A tyrosine on one of the target's helices, with an arginine a turn further along, offers an antibody an aromatic ring and a positive charge side by side. The target is a helix-turn-helix DNA binding domain protein from Streptomycetaceae. All structures and binding effects described here are model predictions, and experiments might show something different.

The target sequence is: MTEEETVTRLKEAAKAKRDAEEAAAKQFEAAVVDALRSGLKPAKVADATGYSYETIRRIARANDIGRLREPTVTSRKKAQPGGDSPA

The starting antibody Fv is: VH: QVQLQQSGAELAKPGASVNLSCKASGYTFTDHFMHWVKQRPGQGLEWIGYIDAGDDYISYNQQFKDKATLTADKSSSTAYMQLSRLTYEDSSVYYCARKYYDPETDLTGLDVWGTGTTVTVSS VL: DVLMTQIPLSLPVSLGDQASISCRSSQNLNSPYAENQLEWYLQKPGQSPKLLIYKASNRYSGVPDRFSGSGSGTDFTLKISRVEAEDLGVYYCFQAFQTPFTFGSGTKLEIK

Structure prediction before any mutation:
Amino acid sequence: MTEEETVTRLKEAAKAKRDAEEAAAKQFEAAVVDALRSGLKPAKVADATGYSYETIRRIARANDIGRLREPTVTSRKKAQPGGDSPA
Amino acid sequence: QVQLQQSGAELAKPGASVNLSCKASGYTFTDHFMHWVKQRPGQGLEWIGYIDAGDDYISYNQQFKDKATLTADKSSSTAYMQLSRLTYEDSSVYYCARKYYDPETDLTGLDVWGTGTTVTVSS
Amino acid sequence: DVLMTQIPLSLPVSLGDQASISCRSSQNLNSPYAENQLEWYLQKPGQSPKLLIYKASNRYSGVPDRFSGSGSGTDFTLKISRVEAEDLGVYYCFQAFQTPFTFGSGTKLEIK
């Protein structure tokens, strides 16, 4: 095996490792999302997964899970958050 | 505009308790964590804890677990910190700060701070 | 607990100089679900701290481009390319990766 062939195989192995890590992370996040949507409290998810409560809440927020309550009929402009953009 | 309005200065005797308030405006209070930070005169910053009012979850720095009690009132968008069994070591400025997170831009951090409440413990 | 070590503790400069502040964490601040959870804050005399940099290298809104953050994992640096009078104060790094969250001891940026 030439040096060039060895370097090529190392690059392929590195890519495969990154792809597998990304896939695992997506599967984990999907499992967390499913648990939260089924009604499991974020604190219980954190305990079960070994991740911090903050990490679980970040996943929930990124997937629009949890605290957002639908506005009343008089608040049909539901896309008006209470100024959640940074100042 | 996003603002955190903190209660006024407190003067207390050793052994007493004080209740500090932090009223949030300009954003949905239950969507973000409220952090509390201590700064002794001329010293650095110490993290006390945070409250996630939307989920009734509280995280404390263990060093403050027997000193500070965090609560929140969703109807008034106000976070509170009670300091108990005050000693001279509790004399400090106490800040509240909003922890922001935007999943679209990945922006995160203590992006809005109150002006601080000075607590002075004196005989 | 994650220990945050800042160097130097005091950094005297002339206006227009480049300044560099180092922050080292005792643990890696990366995971697949939370990258480089390191923030920089400036506290000017008599003021509340203000967010400058989040996730090690991203400038918060309104922060001048003379501020830049770099580093990953355990070693982080804040640089100011041309120090101005309004930049004077105490700089803190802060890890938001693992509770208890912790600040560095601070670096006082001062004239001279």

Numbering is sequential along each chain. That tyrosine, target Y53, is initially surrounded by heavy-chain F33, D52, D55 and Y57. Heavy-chain D52 pairs with target R57 and R67, and heavy-chain H32 and Y100 reach the target's C-terminal tail. Light-chain Y33 rests against target A25, F28, Y51 and T55. Each variant is compared with the template, the best design so far, which at first is the starting Fv.

Two heavy-chain mutations, F to G at position 33 and D to Q at position 55, rank worse. F33 lay against target Y53 and R57, and D55 hydrogen-bonded to Y53. The variant cannot be placed reliably, perhaps because Y53 loses support, though neither mutation can be blamed alone.

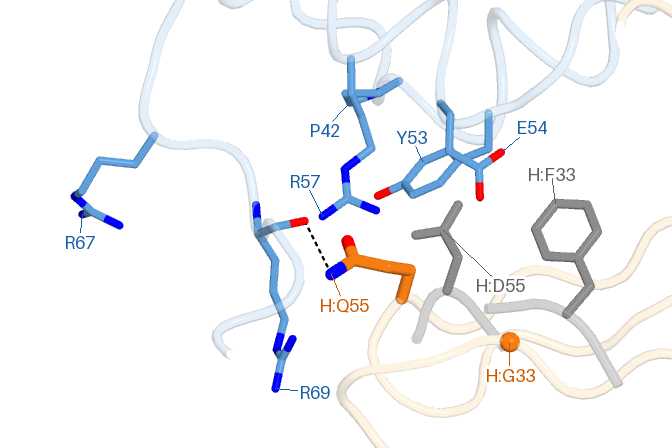
Heavy-chain F33G and D55Q near target Y53, E54 and R57, with old side chains gray, new ones orange and target residues blue. In every panel, a dashed line is a polar contact in that particular model; the text follows the consensus of the predictions, so the two can differ.

Changing H to Y at heavy-chain position 32, in CDR-H1, is predicted to be harmful. The histidine hydrogen-bonded to target D84. The larger tyrosine may not fit the same arrangement, but no dependable complex emerges to confirm this.

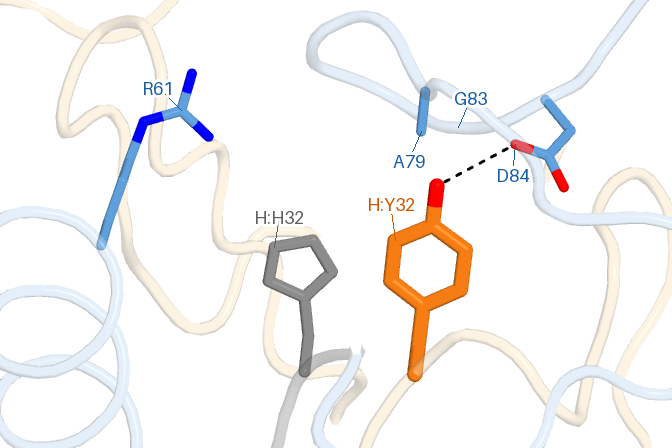
Heavy-chain H32Y with target R61, A79, G83 and D84.

The mutation T to E at light-chain position 99, in CDR-L3, is predicted to be harmless, with no gain either. Threonine only grazes target E54, and glutamate, in a shifted pose, only grazes S52. The position seems too peripheral to matter much, and the template stays.

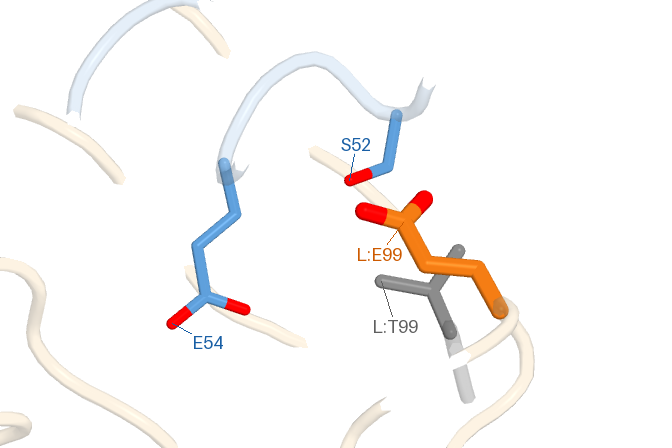
Light-chain T99E with target S52 and E54.

Combining H to D at heavy-chain position 32 with N to D at light-chain position 36 gives a predicted gain. Heavy-chain D32 trades the hydrogen bond to target D84 for a salt bridge with R61, and the binder shifts, releasing other tail contacts. Light-chain position 36 has no lasting contact either way. The salt bridge is a plausible cause, although this pairing does not isolate it. Both mutations enter the template.

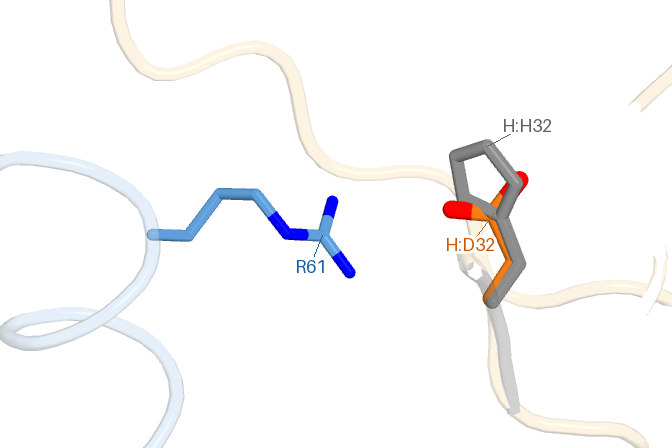
Heavy-chain H32D with target R61, the old binder superimposed on the new pose.

With Y to G at heavy-chain position 57 and Q to K at light-chain position 98, the design ranks far worse. Y57, in CDR-H2, covered target A43 and Y53, whereas Q98 had no regular partner. No reliable pose remains. Loss of the ring is the likelier cause, but added positive charge near an arginine-rich surface could contribute.

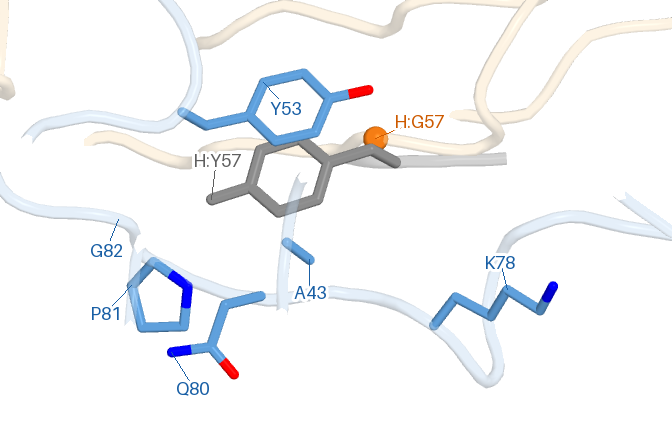
Heavy-chain Y57G with target A43 and Y53, the variant superimposed on the earlier pose.

The heavy-chain mutations D to H at position 32 and D to G at position 52 bring a large predicted loss. They remove the salt bridge from D32 to target R61, along with the hold of D52 on Y53, R57 and R67. The complex becomes too uncertain to interpret. Since the starting design accommodates H32, suspicion falls more on losing D52.

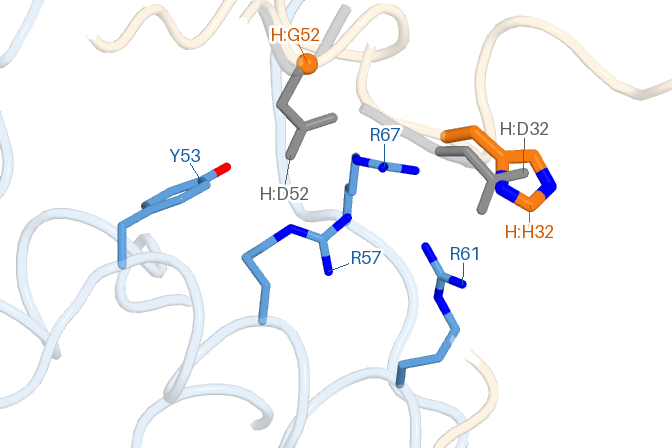
Heavy-chain D32H and D52G with target Y53, R57, R61 and R67, the variant superimposed on the earlier pose.

Replacing T with H at heavy-chain position 28 is predicted to be helpful. The threonine no longer had a stable partner, while the larger imidazole lies against target L68 and R69. As the pose adjusts, heavy-chain Y101 moves its backbone hydrogen bond from target R61 to R69, and heavy-chain D106 loses its salt bridge with R58. Engaging the loop beyond the helices apparently outweighs that cost, and H28 is kept.

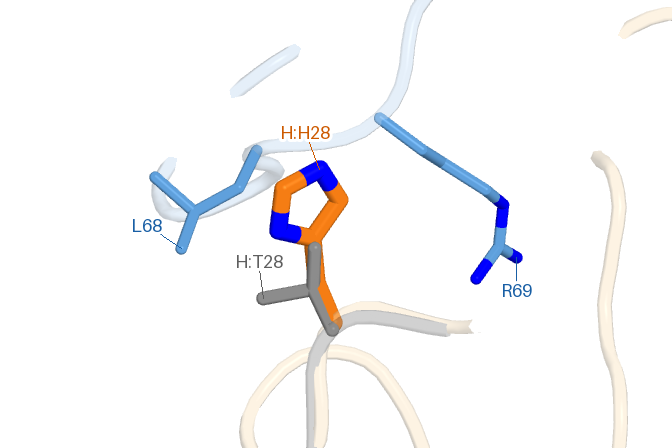
Heavy-chain T28H with target L68 and R69, the old binder superimposed on the new pose.

A variant with Y to I at heavy-chain position 100 and Y to L at light-chain position 33 ranks about the same. Isoleucine leans on target R69, as the tyrosine now does in the template. Leucine keeps target F28 and Y51 and exchanges A25 and T55 for E29 and I59. Aliphatic side chains seem adequate in this combination, but neither is carried forward.

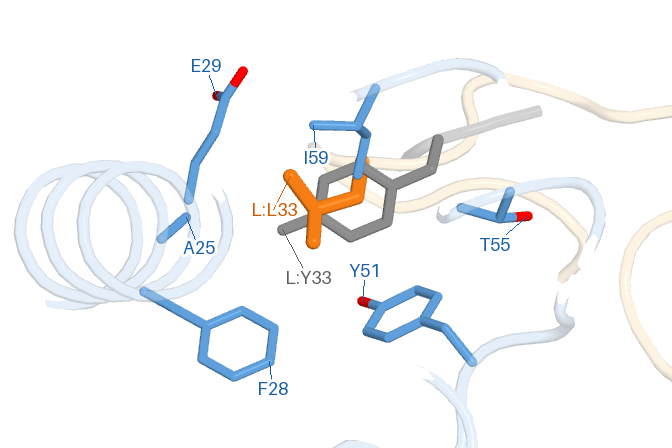
Light-chain Y33L with target A25, F28, E29, Y51, T55 and I59.

Mutating Y to M at heavy-chain position 57 and E to L at heavy-chain position 104 is predicted to make binding far worse. The ring over target A43 and Y53 is gone. So is a CDR-H3 carboxylate that paired with target R67 and touched P71, although it also lay near the acidic D64. Either loss could explain the absence of a trustworthy pose.

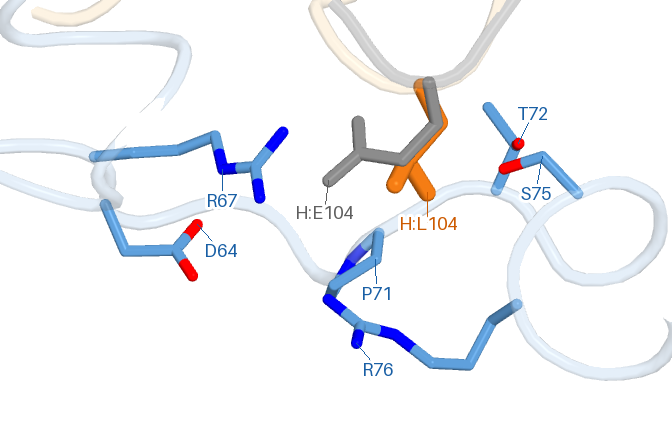
Heavy-chain E104L with target D64, R67 and P71, the variant superimposed on the earlier pose.

The mutation E to D at heavy-chain position 104 ranks better. Aspartate retains target R67 and P71, adds a hydrogen bond to the T72 backbone and no longer sits close to D64. Being a methylene shorter, it appears to keep the useful charge while avoiding repulsion. D104 joins the template.

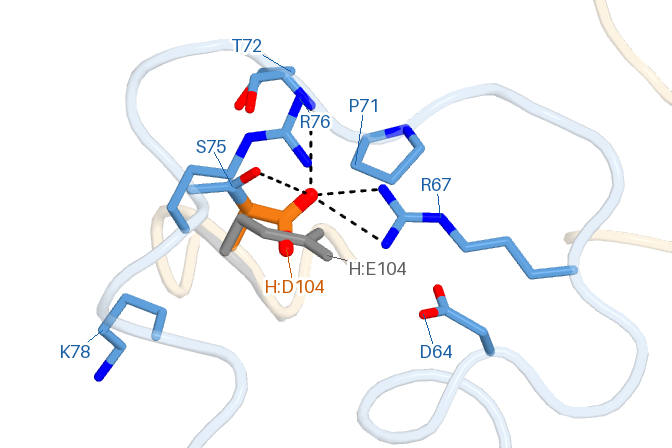
Heavy-chain E104D with target D64, R67, P71 and T72.

In the light chain, Y to F at position 60 together with F to Y at position 101 gives a predicted loss. Position 60 has no persistent contact before or after. At 101, packing against target E54 becomes a hydrogen bond, but the pose moves and heavy-chain H28 leaves target L68 and R69. That disruption may cost more than the new bond supplies.

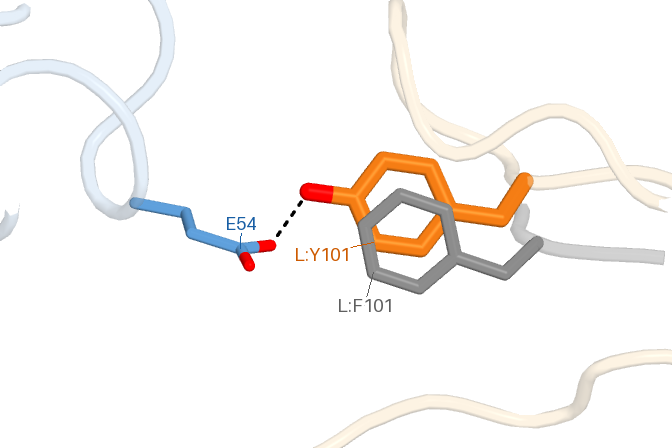
Light-chain F101Y with target E54.

Introducing T to Y at heavy-chain position 105 and P to Y at light-chain position 32 ranks far worse. Heavy-chain T105 only brushed target T72, and its replacement reaches S75. The light-chain tyrosine skims target A25 and E29, where proline had no steady partner. Again the binder shifts and heavy-chain H28 loses target L68 and R69, a possible reason for the drop.

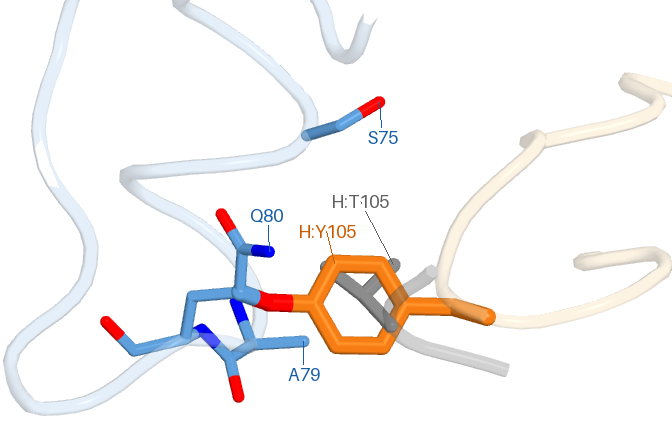
Heavy-chain T105Y with target S75, A79 and Q80, the old binder superimposed on the new pose.

The mutation D to N at heavy-chain position 32 causes a large predicted loss. In the current template, D32 forms its salt bridge with target R69. Asparagine has nearly the same shape but no charge, and yields no dependable pose, which suggests that this arrangement relies on the charge itself.

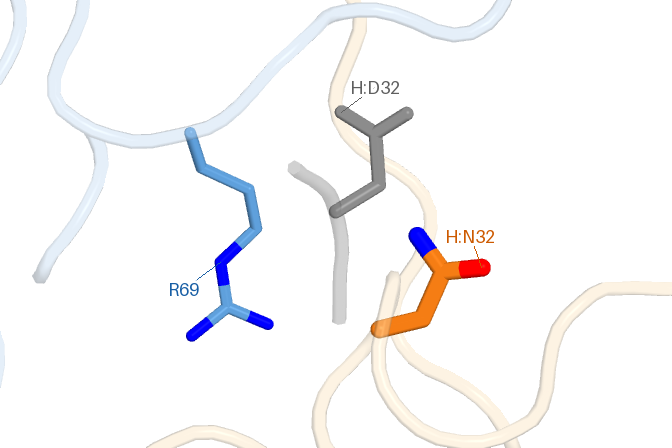
Heavy-chain D32N with target R69.

A variant with D to Y at heavy-chain position 55 and P to Y at light-chain position 32 is predicted to bind better. Heavy-chain D55 touched target P42 and formed a salt bridge with R57, and the tyrosine packs against both. Light-chain Y32 settles on target A25, while its neighbor Y33 leaves A25 and hydrogen-bonds to E29. Added ring surface may explain the gain, although the credit cannot be divided. Both tyrosines are carried forward.

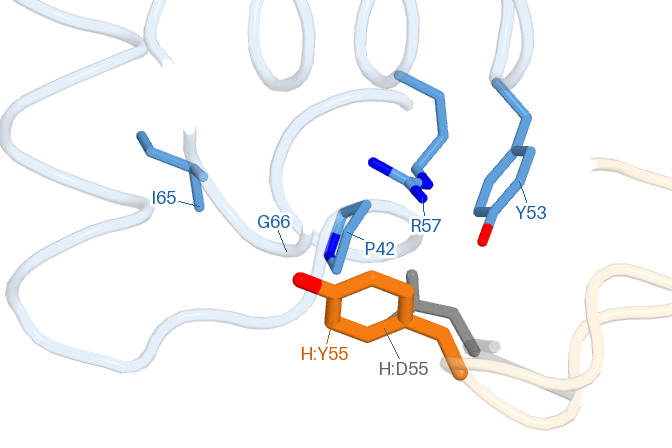
Heavy-chain D55Y with target P42, Y53 and R57.

Making Y to I at position 100 and T to Y at position 105, both in the heavy chain, is predicted to be harmful. Position 100 moves from target R69 to T72, and Y105 trades a glancing contact with T72 for no stable one. Heavy-chain Y101 also loses its backbone bond to R69, so a looser hold on that arginine may be responsible.

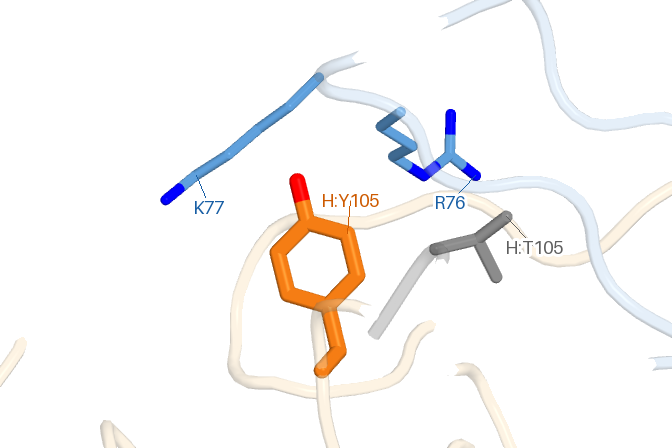
Heavy-chain T105Y with target R76 and K77, the old binder superimposed on the new pose.

On its own, T to Y at heavy-chain position 105 ranks far worse. Where threonine skimmed target T72, tyrosine hydrogen-bonds to the backbone of R76 and K77 and lies against K77 and A79. Meanwhile the pose shifts, separating heavy-chain D31 from target R67 and heavy-chain D102 from T72. Every variant with this tyrosine loses ground, suggesting that its bulk disturbs the fit against the target loop.

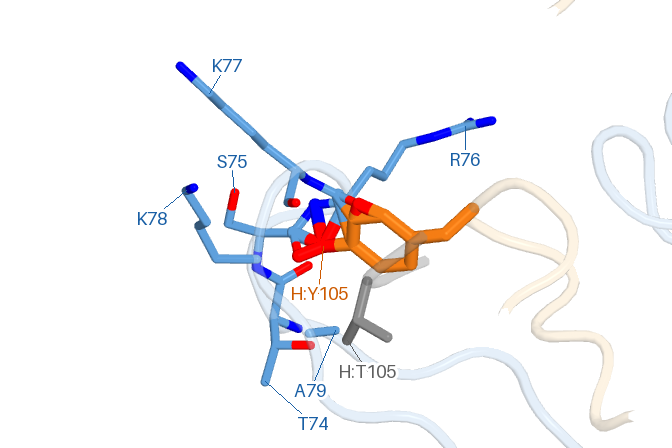
Heavy-chain T105Y with target R76, K77 and A79, the old binder superimposed on the new pose.

Exchanging Y for L at heavy-chain position 55 produces a large predicted loss. Leucine touches target Y53 and R69 instead of P42 and R57, and the displaced binder loses the contacts of heavy-chain H28 with L68 and R69. Aspartate and tyrosine both engage R57, so hydrophobicity alone seems insufficient here. The template keeps Y55.

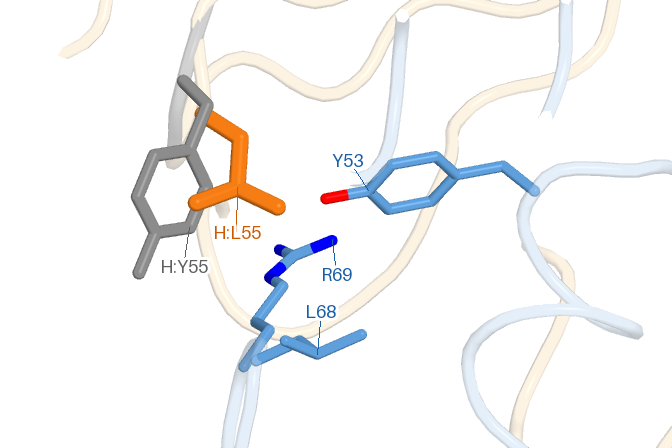
Heavy-chain Y55L with target Y53, L68 and R69, the old binder superimposed on the new pose.

The best design carries heavy-chain H28, D32, Y55 and D104 with light-chain Y32 and D36. It ranks far better than the start, and its interface is predicted with moderate confidence.

Its sequence is: VH: QVQLQQSGAELAKPGASVNLSCKASGYHFTDDFMHWVKQRPGQGLEWIGYIDAGYDYISYNQQFKDKATLTADKSSSTAYMQLSRLTYEDSSVYYCARKYYDPDTDLTGLDVWGTGTTVTVSS VL: DVLMTQIPLSLPVSLGDQASISCRSSQNLNSYYAEDQLEWYLQKPGQSPKLLIYKASNRYSGVPDRFSGSGSGTDFTLKISRVEAEDLGVYYCFQAFQTPFTFGSGTKLEIK

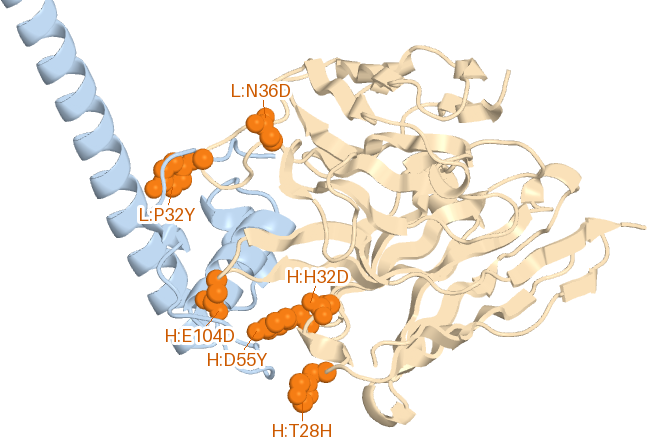
The final complex, with the target pale blue, the binder pale orange and side chains that differ from the start as orange spheres.

The predictions favor a binder that meets this target's arginines with well-placed carboxylates: heavy-chain D31 and D32 at R69, D52 at R57, and D102 and D104 at R67. The evidence is most direct at heavy-chain position 32, where the charge matters, and at 104, where the shorter acid is preferred. They also favor rings at heavy-chain positions 33, 55 and 57 around target P42, A43, Y53 and R57, though only 55 is tested alone, and histidine at heavy-chain position 28 against L68 and R69. Light-chain position 33 covers the patch around target F28 and Y51, where tyrosine or leucine appears to serve.

The changes to avoid, by these predictions, are neutralizing heavy-chain D32, stripping side chains from around target Y53, and placing leucine at heavy-chain position 55 or tyrosine at 105. New contacts with the target's tail are not expected to help if they loosen the hold on the loop from R67 to T72.